# Fitting a nanobody to the helical face of a DUF2007 protein

How do you cover a patch of exposed hydrocarbon while accommodating the charges around it? That is the problem posed by this site on the DUF2007 domain-containing protein from Phocaeicola paurosaccharolyticus, where helices present isoleucines alongside acidic and basic side chains. Burying the isoleucines is favorable, but stripping water from their charged neighbors has a cost.

The target sequence: MTLKSLPQMQNSYQLAILKSILDDEEIPYFVRNENLSAAYGFIPDFQEELQVSEENYDRAIEIIKKGFPEITIE

The starting nanobody (VHH): QVQLVESGGGLVQPGGSLRLSCAASGFTFRHYAMNWYRQVPGQGLEWVTSILRGGKIFYADSVKGRFTVSRDNPKSTVSLQMNSLKPEDTGVYYCMAVDYSPDITSHWGQGTQVTVSS

Predicted complex (target, then binder):
């Protein structure tokens, strides 16, 4: 199964809301902490990377675009 | 025809309270997450609070403890009780609805002005 990374959230509220929406929509996601804490010493806890299956990626991107208009997706 | 109409904005002194309301029509309200955003002069669009279709609530740190969001699905309304208002809360408040079902749709209201000033 190929996993694809979702855009980074800007803060912990956006991340928590996104997780709740994905749960409600029954879209499986995986939390990946690329651990940067050893390199910097104050990596925010909110830098979690969420990954979804390739099958769910387009829908997850649309959720972010529509649900978080304050985030610019490139 | 889809409509979201905000009301309840106005001029209030620091420390005062306002209650905003957003009346929805033209879509199945209970399927939508409801959100409040504000346009603050010089700062762009700022997320304020969300209440998901299942009732789960989230607040921005800047308003937590002062603002309370609620929804009334039978009346197709969402409300924002704003207490202990500060000049920094001044802005145009927008109601925004999103349905995350397979055909993801969103709708925006026209906004209501909130001015917190002596």
């Amino acid at each position: 199964m190929t996993l694809k990374s979702l855009p980074q959230m800007q803060n912990s509220y956006q991340l928590a809301i996104l997780k709740s929406i994905l749960d409600d929509e029954e879209i499986p996601y995986f939390v990946r902490n690329e651990n940067l804490s050893a390199a910097y010493g104050f990596i925010p806890d909110f830098q979690e990377e969420l990954q979804v299956s390739e099958e769910n990626y387009d829908r997850a991107i649309e959720i972010i675009k529509k649900g978080f208009p304050e985030i610019t997706i490139e | 025809q889809v409509q979201l109409v905000e009301s309840g904005g106005g001029l209030v002194q620091p420390g005062g309270s306002l209650r905003l309301s957003c009346a929805a029509s033209g879509f199945t309200f209970r399927h939508y997450a409801m959100n409040w955003y504000r346009q603050v002069p010089g700062q762009g669009l700022e997320w304020v609070t969300s209440i998901l279709r299942g009732g789960k609530i989230f607040y921005a740190d800047s308003v937590k403890g002062r603002f309370t969001v609620s929804r009334d699905n039978p009346k197709s309304t969402v409300s924002l009780q704003m207490n202990s208002l500060k000049p920094e809360d001044t802005g145009v408040y927008y109601c925004m609805a999103v349905d995350y079902s397979p055909d993801i749709t969103s709708h925006w209201g026209q906004g209501t002005q909130v001015t917190v000033s002596s």

Numbering runs sequentially along each chain and follows no antibody scheme. Every structure and outcome here reflects how a prediction model sees the interface, and none comes from the bench.

In the starting complex, the binder's CDR2 lies along the target helix running from Y13 to E25, and CDR3 reaches the helical stretch from target R59 to G67. The binder's framework also takes part, with W47 against target Y13 and I17, and Y37 and W108 against target P69. Each design is made from, and compared with, the best so far, which we call the reference.

## 1. Positions 53 and 58

We begin with two CDR2 mutations, R to Y at position 53 and F to Y at position 58. R53 forms a salt bridge with target E25, and F58 rests on target A16 and I17. The pair is predicted to impair binding, so the starting design remains the reference. No reliable arrangement of the complex emerges. Losing the charge pair could be responsible, as could bringing a hydroxyl to a nonpolar surface.

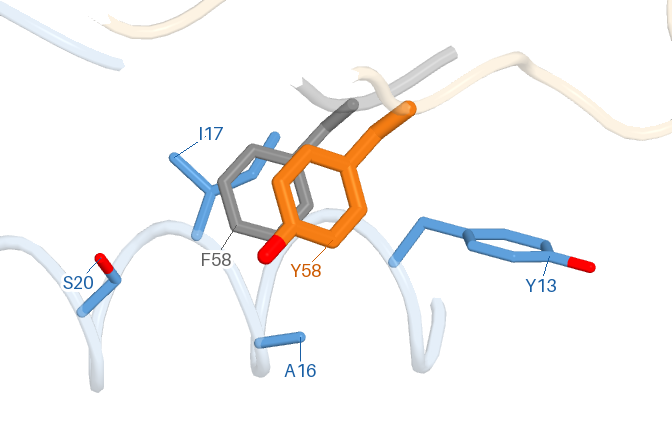
F to Y at binder position 58, with the old side chain gray, the new one orange, and target Y13, A16, I17 and S20 blue. Only one of the repeated predictions is pictured each time, with dashes for its possible hydrogen bonds; the text follows the consensus of the predictions, so the two can differ.

## 2. Positions 53 and 100

This design combines R to S at position 53 with Y to V at position 100. R53 pairs with target E25, while Y100 in CDR3 covers target I21, E25, I63 and G67 and hydrogen bonds through its backbone to target R59. Predicted binding is far weaker, and both mutations are dropped. The binder cannot be placed with confidence. Shorter side chains probably forfeit the salt bridge and much of the packing, in unknown shares.

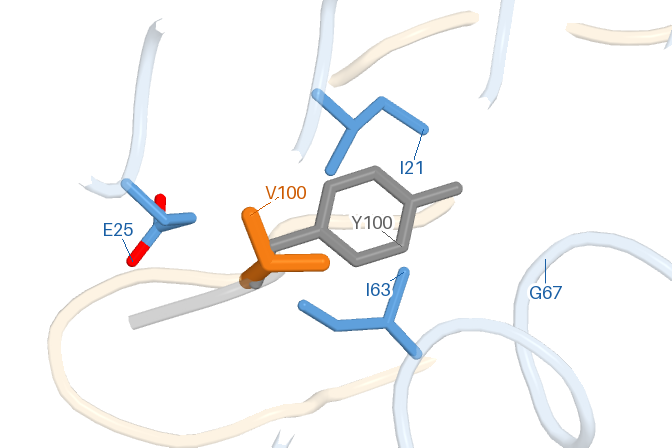
Y to V at binder position 100, among target I21, E25, I63 and G67.

## 3. Positions 50 and 101

Here the mutations are S to Y at position 50 in CDR2 and S to R at position 101 in CDR3. S50 only grazes target I17, and S101 is similarly peripheral to target E25 and R59. Together they are predicted to improve binding, and this design becomes the reference. Y50 now lies against target I17, whereas R101 stays marginal. Covering an isoleucine with a ring is a plausible source of the gain, but neither mutation is tested alone.

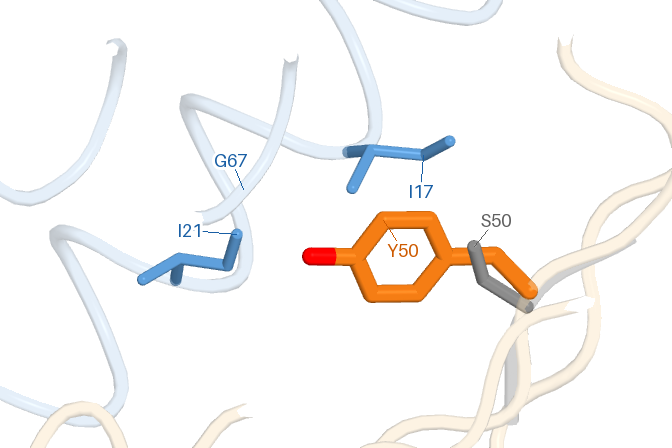
S to Y at binder position 50, with target I17, I21 and G67.

## 4. Position 56

K to T at position 56 replaces a CDR2 lysine that just brushes target S20. The mutation is expected to hurt and is not kept. Threonine makes the same glancing contact, so the contacts do not explain the loss.

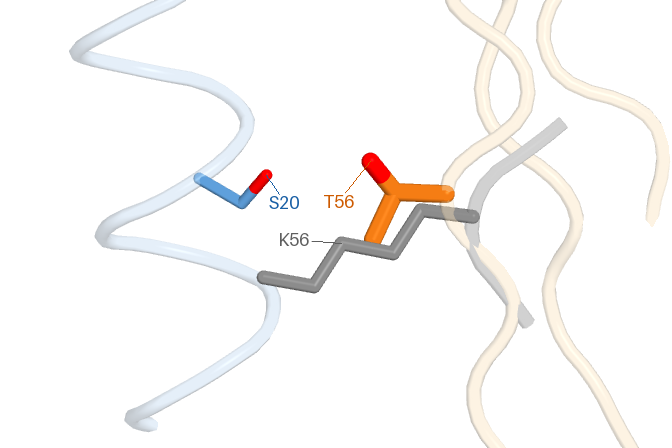
K to T at binder position 56, near target S20.

## 5. Position 106

In CDR3, S to H at position 106 puts an imidazole in place of a hydroxyl that scarcely reaches target K66. This is predicted to destabilize the complex, and serine stays. Histidine engages that lysine no more closely, and the cause of the penalty is unclear.

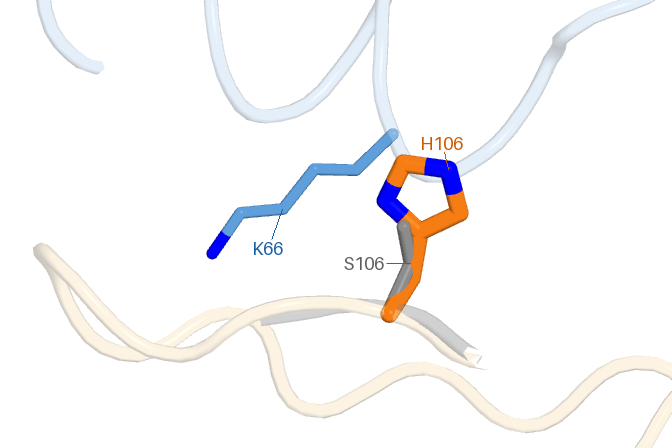
S to H at binder position 106, near target K66.

## 6. Positions 52 and 100

L to T at position 52 comes with Y to S at position 100. In the reference, L52 of CDR2 leans on target S20, and Y100 spans target I21, E25, I63 and G67. The combination is predicted to be strongly deleterious and is set aside. The modelled pose is too uncertain to read. Both replacements are smaller and polar, so lost nonpolar burial is a likely cause. Design 2 also removes the ring at 100 and fares very poorly, although neither design isolates it.

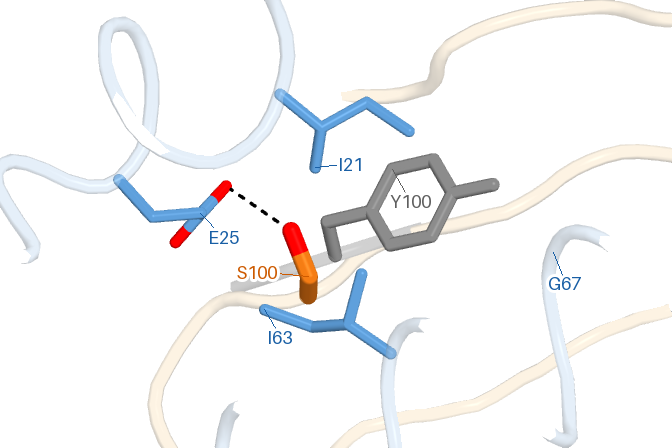
Y to S at binder position 100, among target I21, E25, I63 and G67.

## 7. Position 53

R to M at position 53 swaps the arginine paired with target E25 for a long, uncharged side chain. The swap is predicted to impair binding severely, so arginine is retained. Methionine makes no salt bridge and only skims target D24. With nothing else mutated, this suggests that the acidic end of the helix needs a charged, hydrogen-donating partner, for which length and flexibility are no substitute.

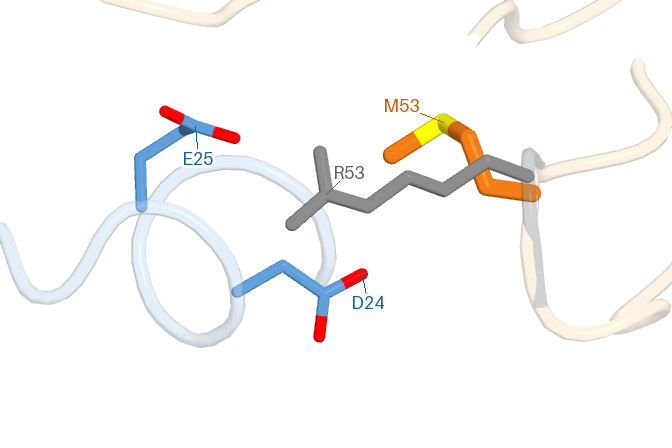
R to M at binder position 53, beside target D24 and E25.

## 8. Position 58

F to V at position 58 exchanges a ring that lies across target A16, I17 and S20 for a branched aliphatic group. Predicted binding is much weaker, and the reference stands. There is no trustworthy pose to inspect. Since valine is also hydrophobic, the likely deficit is in reach and flat surface area.

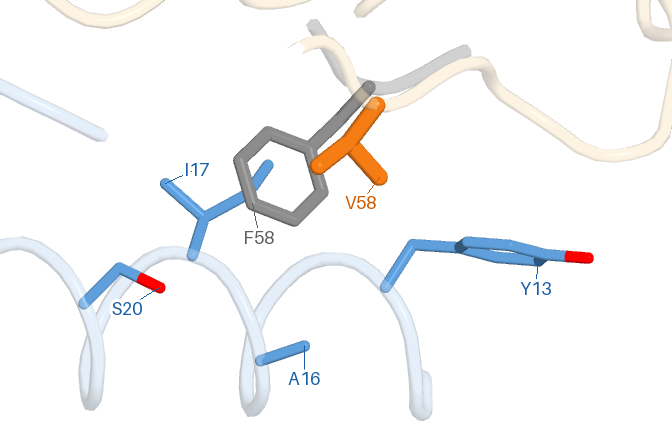
F to V at binder position 58, with target Y13, A16, I17 and S20.

## 9. Position 100

Y to F at position 100 removes only the hydroxyl from the ring seated on target I21, E25, I63 and G67. This is predicted to stabilize the complex, and F100 joins Y50 and R101 in the reference. Phenylalanine touches the same target residues. The ring therefore seems to do the work, while the hydroxyl may cost more to desolvate than it returns between the isoleucines.

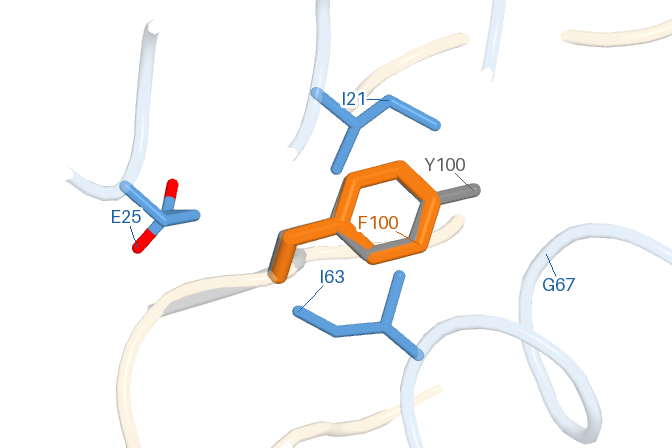
Y to F at binder position 100, among target I21, E25, I63 and G67.

## 10. Positions 53 and 98

This design has R to L at position 53 and V to L at position 98. R53 pairs with target E25 and hydrogen bonds to the backbone of target D24, while V98 in CDR3 sits against target K66. The mutations are expected to hurt, and neither is carried forward.

L53 finds no lasting partner, and L98 touches target K66 and G67. Binder R101 now forms a salt bridge with target E25, but comes close to the like charge of target R59. Meanwhile, binder M96 loses target P69, and F100 loses target I63 and G67. The new salt bridge may partly offset the missing one, though CDR3 appears less well seated.

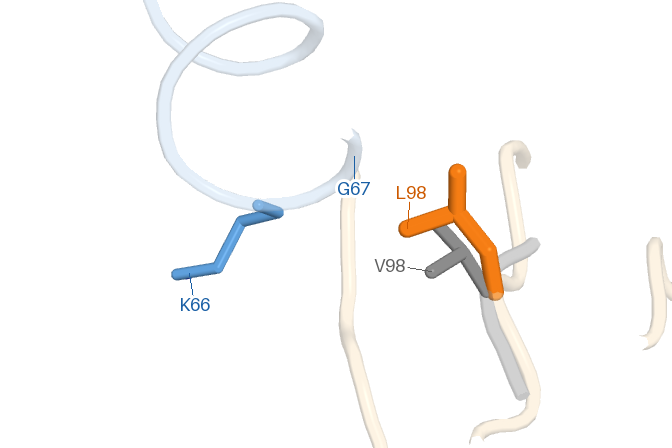
V to L at binder position 98, beside target K66 and G67.

## 11. Position 56

K to I at position 56 places a hydrophobic side chain where lysine lightly touches target S20. It is predicted to be neutral, and the reference keeps its lysine. Isoleucine makes no persistent target contact. The positive charge thus looks dispensable, and its removal alone cannot account for design 4.

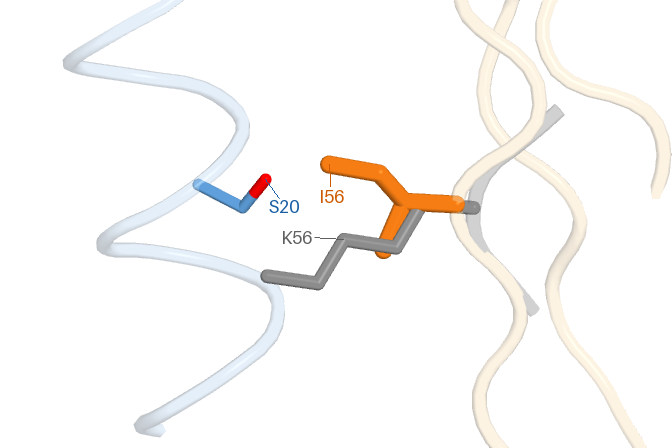
K to I at binder position 56, near target S20.

## 12. Position 98

V to W at position 98 introduces an indole where valine meets target K66. The mutation is predicted to destabilize the complex greatly and is discarded. W98 reaches target I21 and G67, and binder Y50 gains target F68. However, R53 loses its hydrogen bond to the target D24 backbone, F100 leaves target G67, and binder P102 leaves target R59. The indole probably makes room for itself by displacing well-placed neighbors.

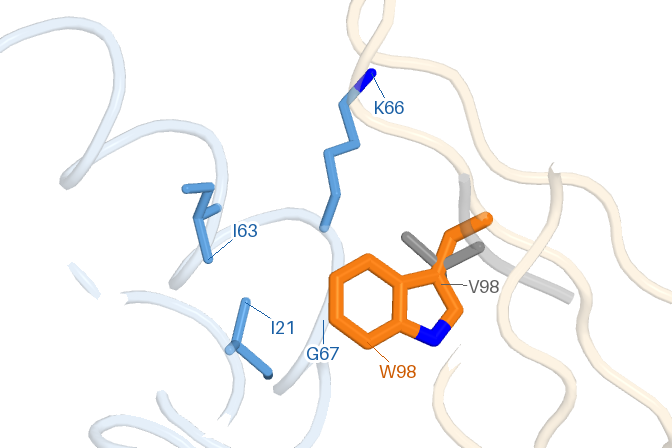
V to W at binder position 98, with target I21, I63, K66 and G67.

## 13. Position 103

D to L at position 103 removes a CDR3 carboxylate that has no consistent partner on the target. Predicted binding is essentially unchanged, and aspartate stays. Leucine does not engage the target either, as one would expect of a position outside the interface.

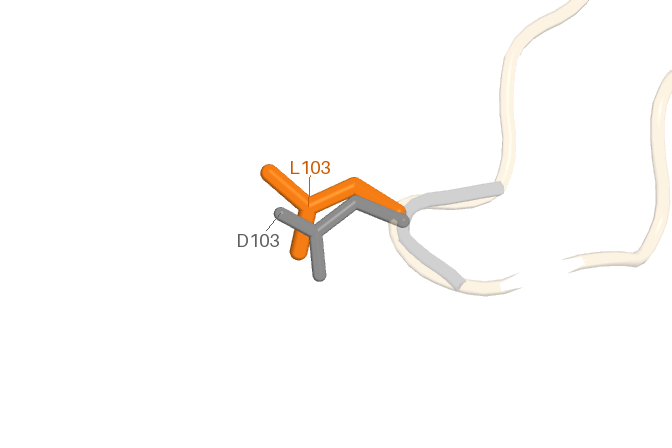
D to L at binder position 103, with no target residue close enough to be drawn.

## 14. Position 101

R to D at position 101 reverses a charge on the fringe of target E25 and R59. The reversal is predicted to be deleterious, so R101 remains. The backbone of D101 hydrogen bonds to target K66, and F100 also gains contact with that lysine, but P102 comes away from target R59. A shifted loop or repulsion from target E25 might outweigh the additions. This comparison does not tell us whether arginine improves on the original serine.

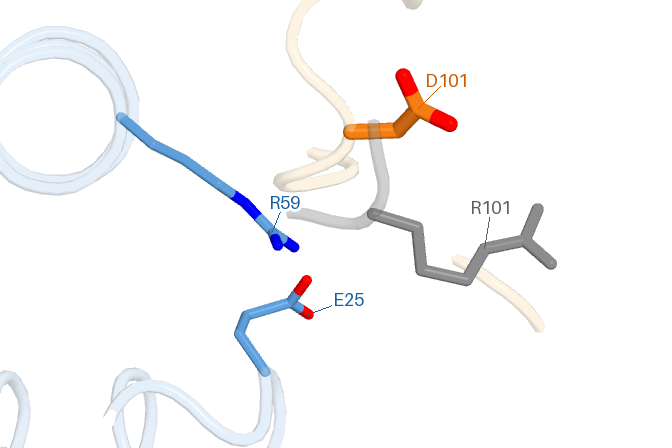
R to D at binder position 101, near target E25 and R59.

## 15. Position 52

L to V at position 52 shortens the CDR2 side chain resting on target S20 and I21. The predicted effect is neutral, and leucine is kept. Valine only grazes target I17, S20, I21 and D24. Binder Y50 gains target I21 and the backbone of binder G54 hydrogen bonds to target D24, while V98 loses target K66. These gains and losses may roughly cancel.

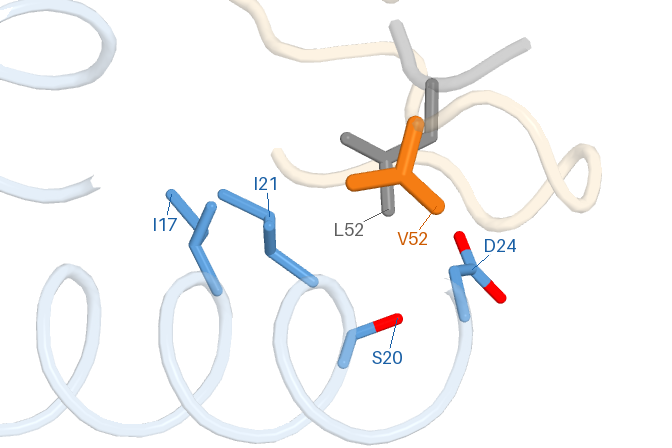
L to V at binder position 52, with target I17, S20, I21 and D24.

## 16. Position 58

F to W at position 58 enlarges the ring lying over target A16, I17 and S20. Predicted binding is stronger, and W58 enters the reference. Tryptophan covers the same residues, and K64 in the binder's framework gains a hydrogen bond to target Y13. A broader aromatic face probably buries this stretch of helix more fully, which fits the large loss with valine. Tyrosine in design 1 is no clean comparison, because R53 changes with it.

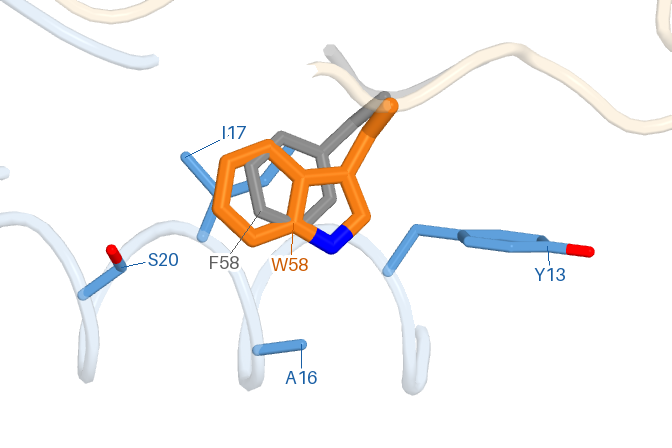
F to W at binder position 58, with target Y13, A16, I17 and S20.

## 17. Position 52

L to V at position 52 is now made alongside W58, in a reference where leucine lies against target I21. Here it is predicted to impair binding and is not adopted. Valine again skims target I17, S20, I21 and D24, and Y50 again gains target I21, but G54 gains no hydrogen bond this time. That missing compensation may explain why the same mutation fares differently in a new background.

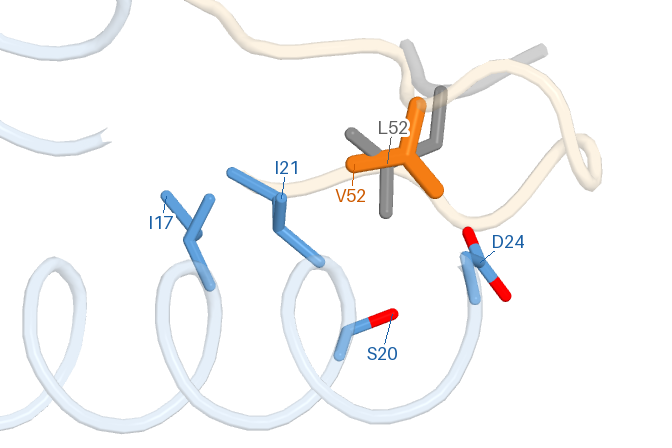
L to V at binder position 52, beside target I17, S20, I21 and D24.

## What this target wants from a binder

The best overall is design 16, whose predicted binding is far stronger than that of the starting nanobody. It carries S to Y at position 50, F to W at position 58, Y to F at position 100 and S to R at position 101.

Its sequence: QVQLVESGGGLVQPGGSLRLSCAASGFTFRHYAMNWYRQVPGQGLEWVTYILRGGKIWYADSVKGRFTVSRDNPKSTVSLQMNSLKPEDTGVYYCMAVDFRPDITSHWGQGTQVTVSS

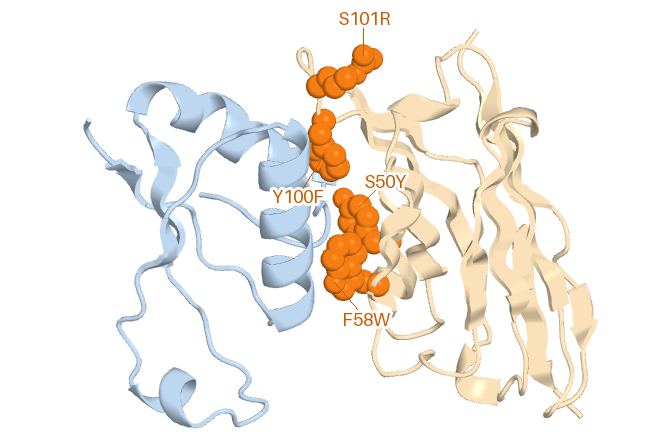
The whole final complex, with the target pale blue, the binder pale orange and the side chains that differ from the start as orange spheres.

The predictions favor aromatic rings over the target's isoleucines. At binder position 100, phenylalanine bridges target I21 and I63, and at 58, tryptophan covers target A16, I17 and S20. Y50 lies on target I17 and, in the final complex, hydrogen bonds to the backbone of target G67, although its benefit is seen only together with R101. At the acidic edge, the preference is for arginine at binder position 53, which engages target D24 and E25.

Between these anchors, the predictions favor moderate aliphatic side chains, with leucine at binder position 52 and valine at 98. Binder Y37, M96 and W108 surround target P69, W47 and D61 meet target Y13, and I104 lies along target E62, I63 and K66, but these positions are untested.

The changes to avoid are shrinking the rings at 58 or 100, neutralizing 53, crowding 98 and making 101 acidic. The mutations tried at the binder's peripheral positions 56, 103 and 106 bring no predicted gain.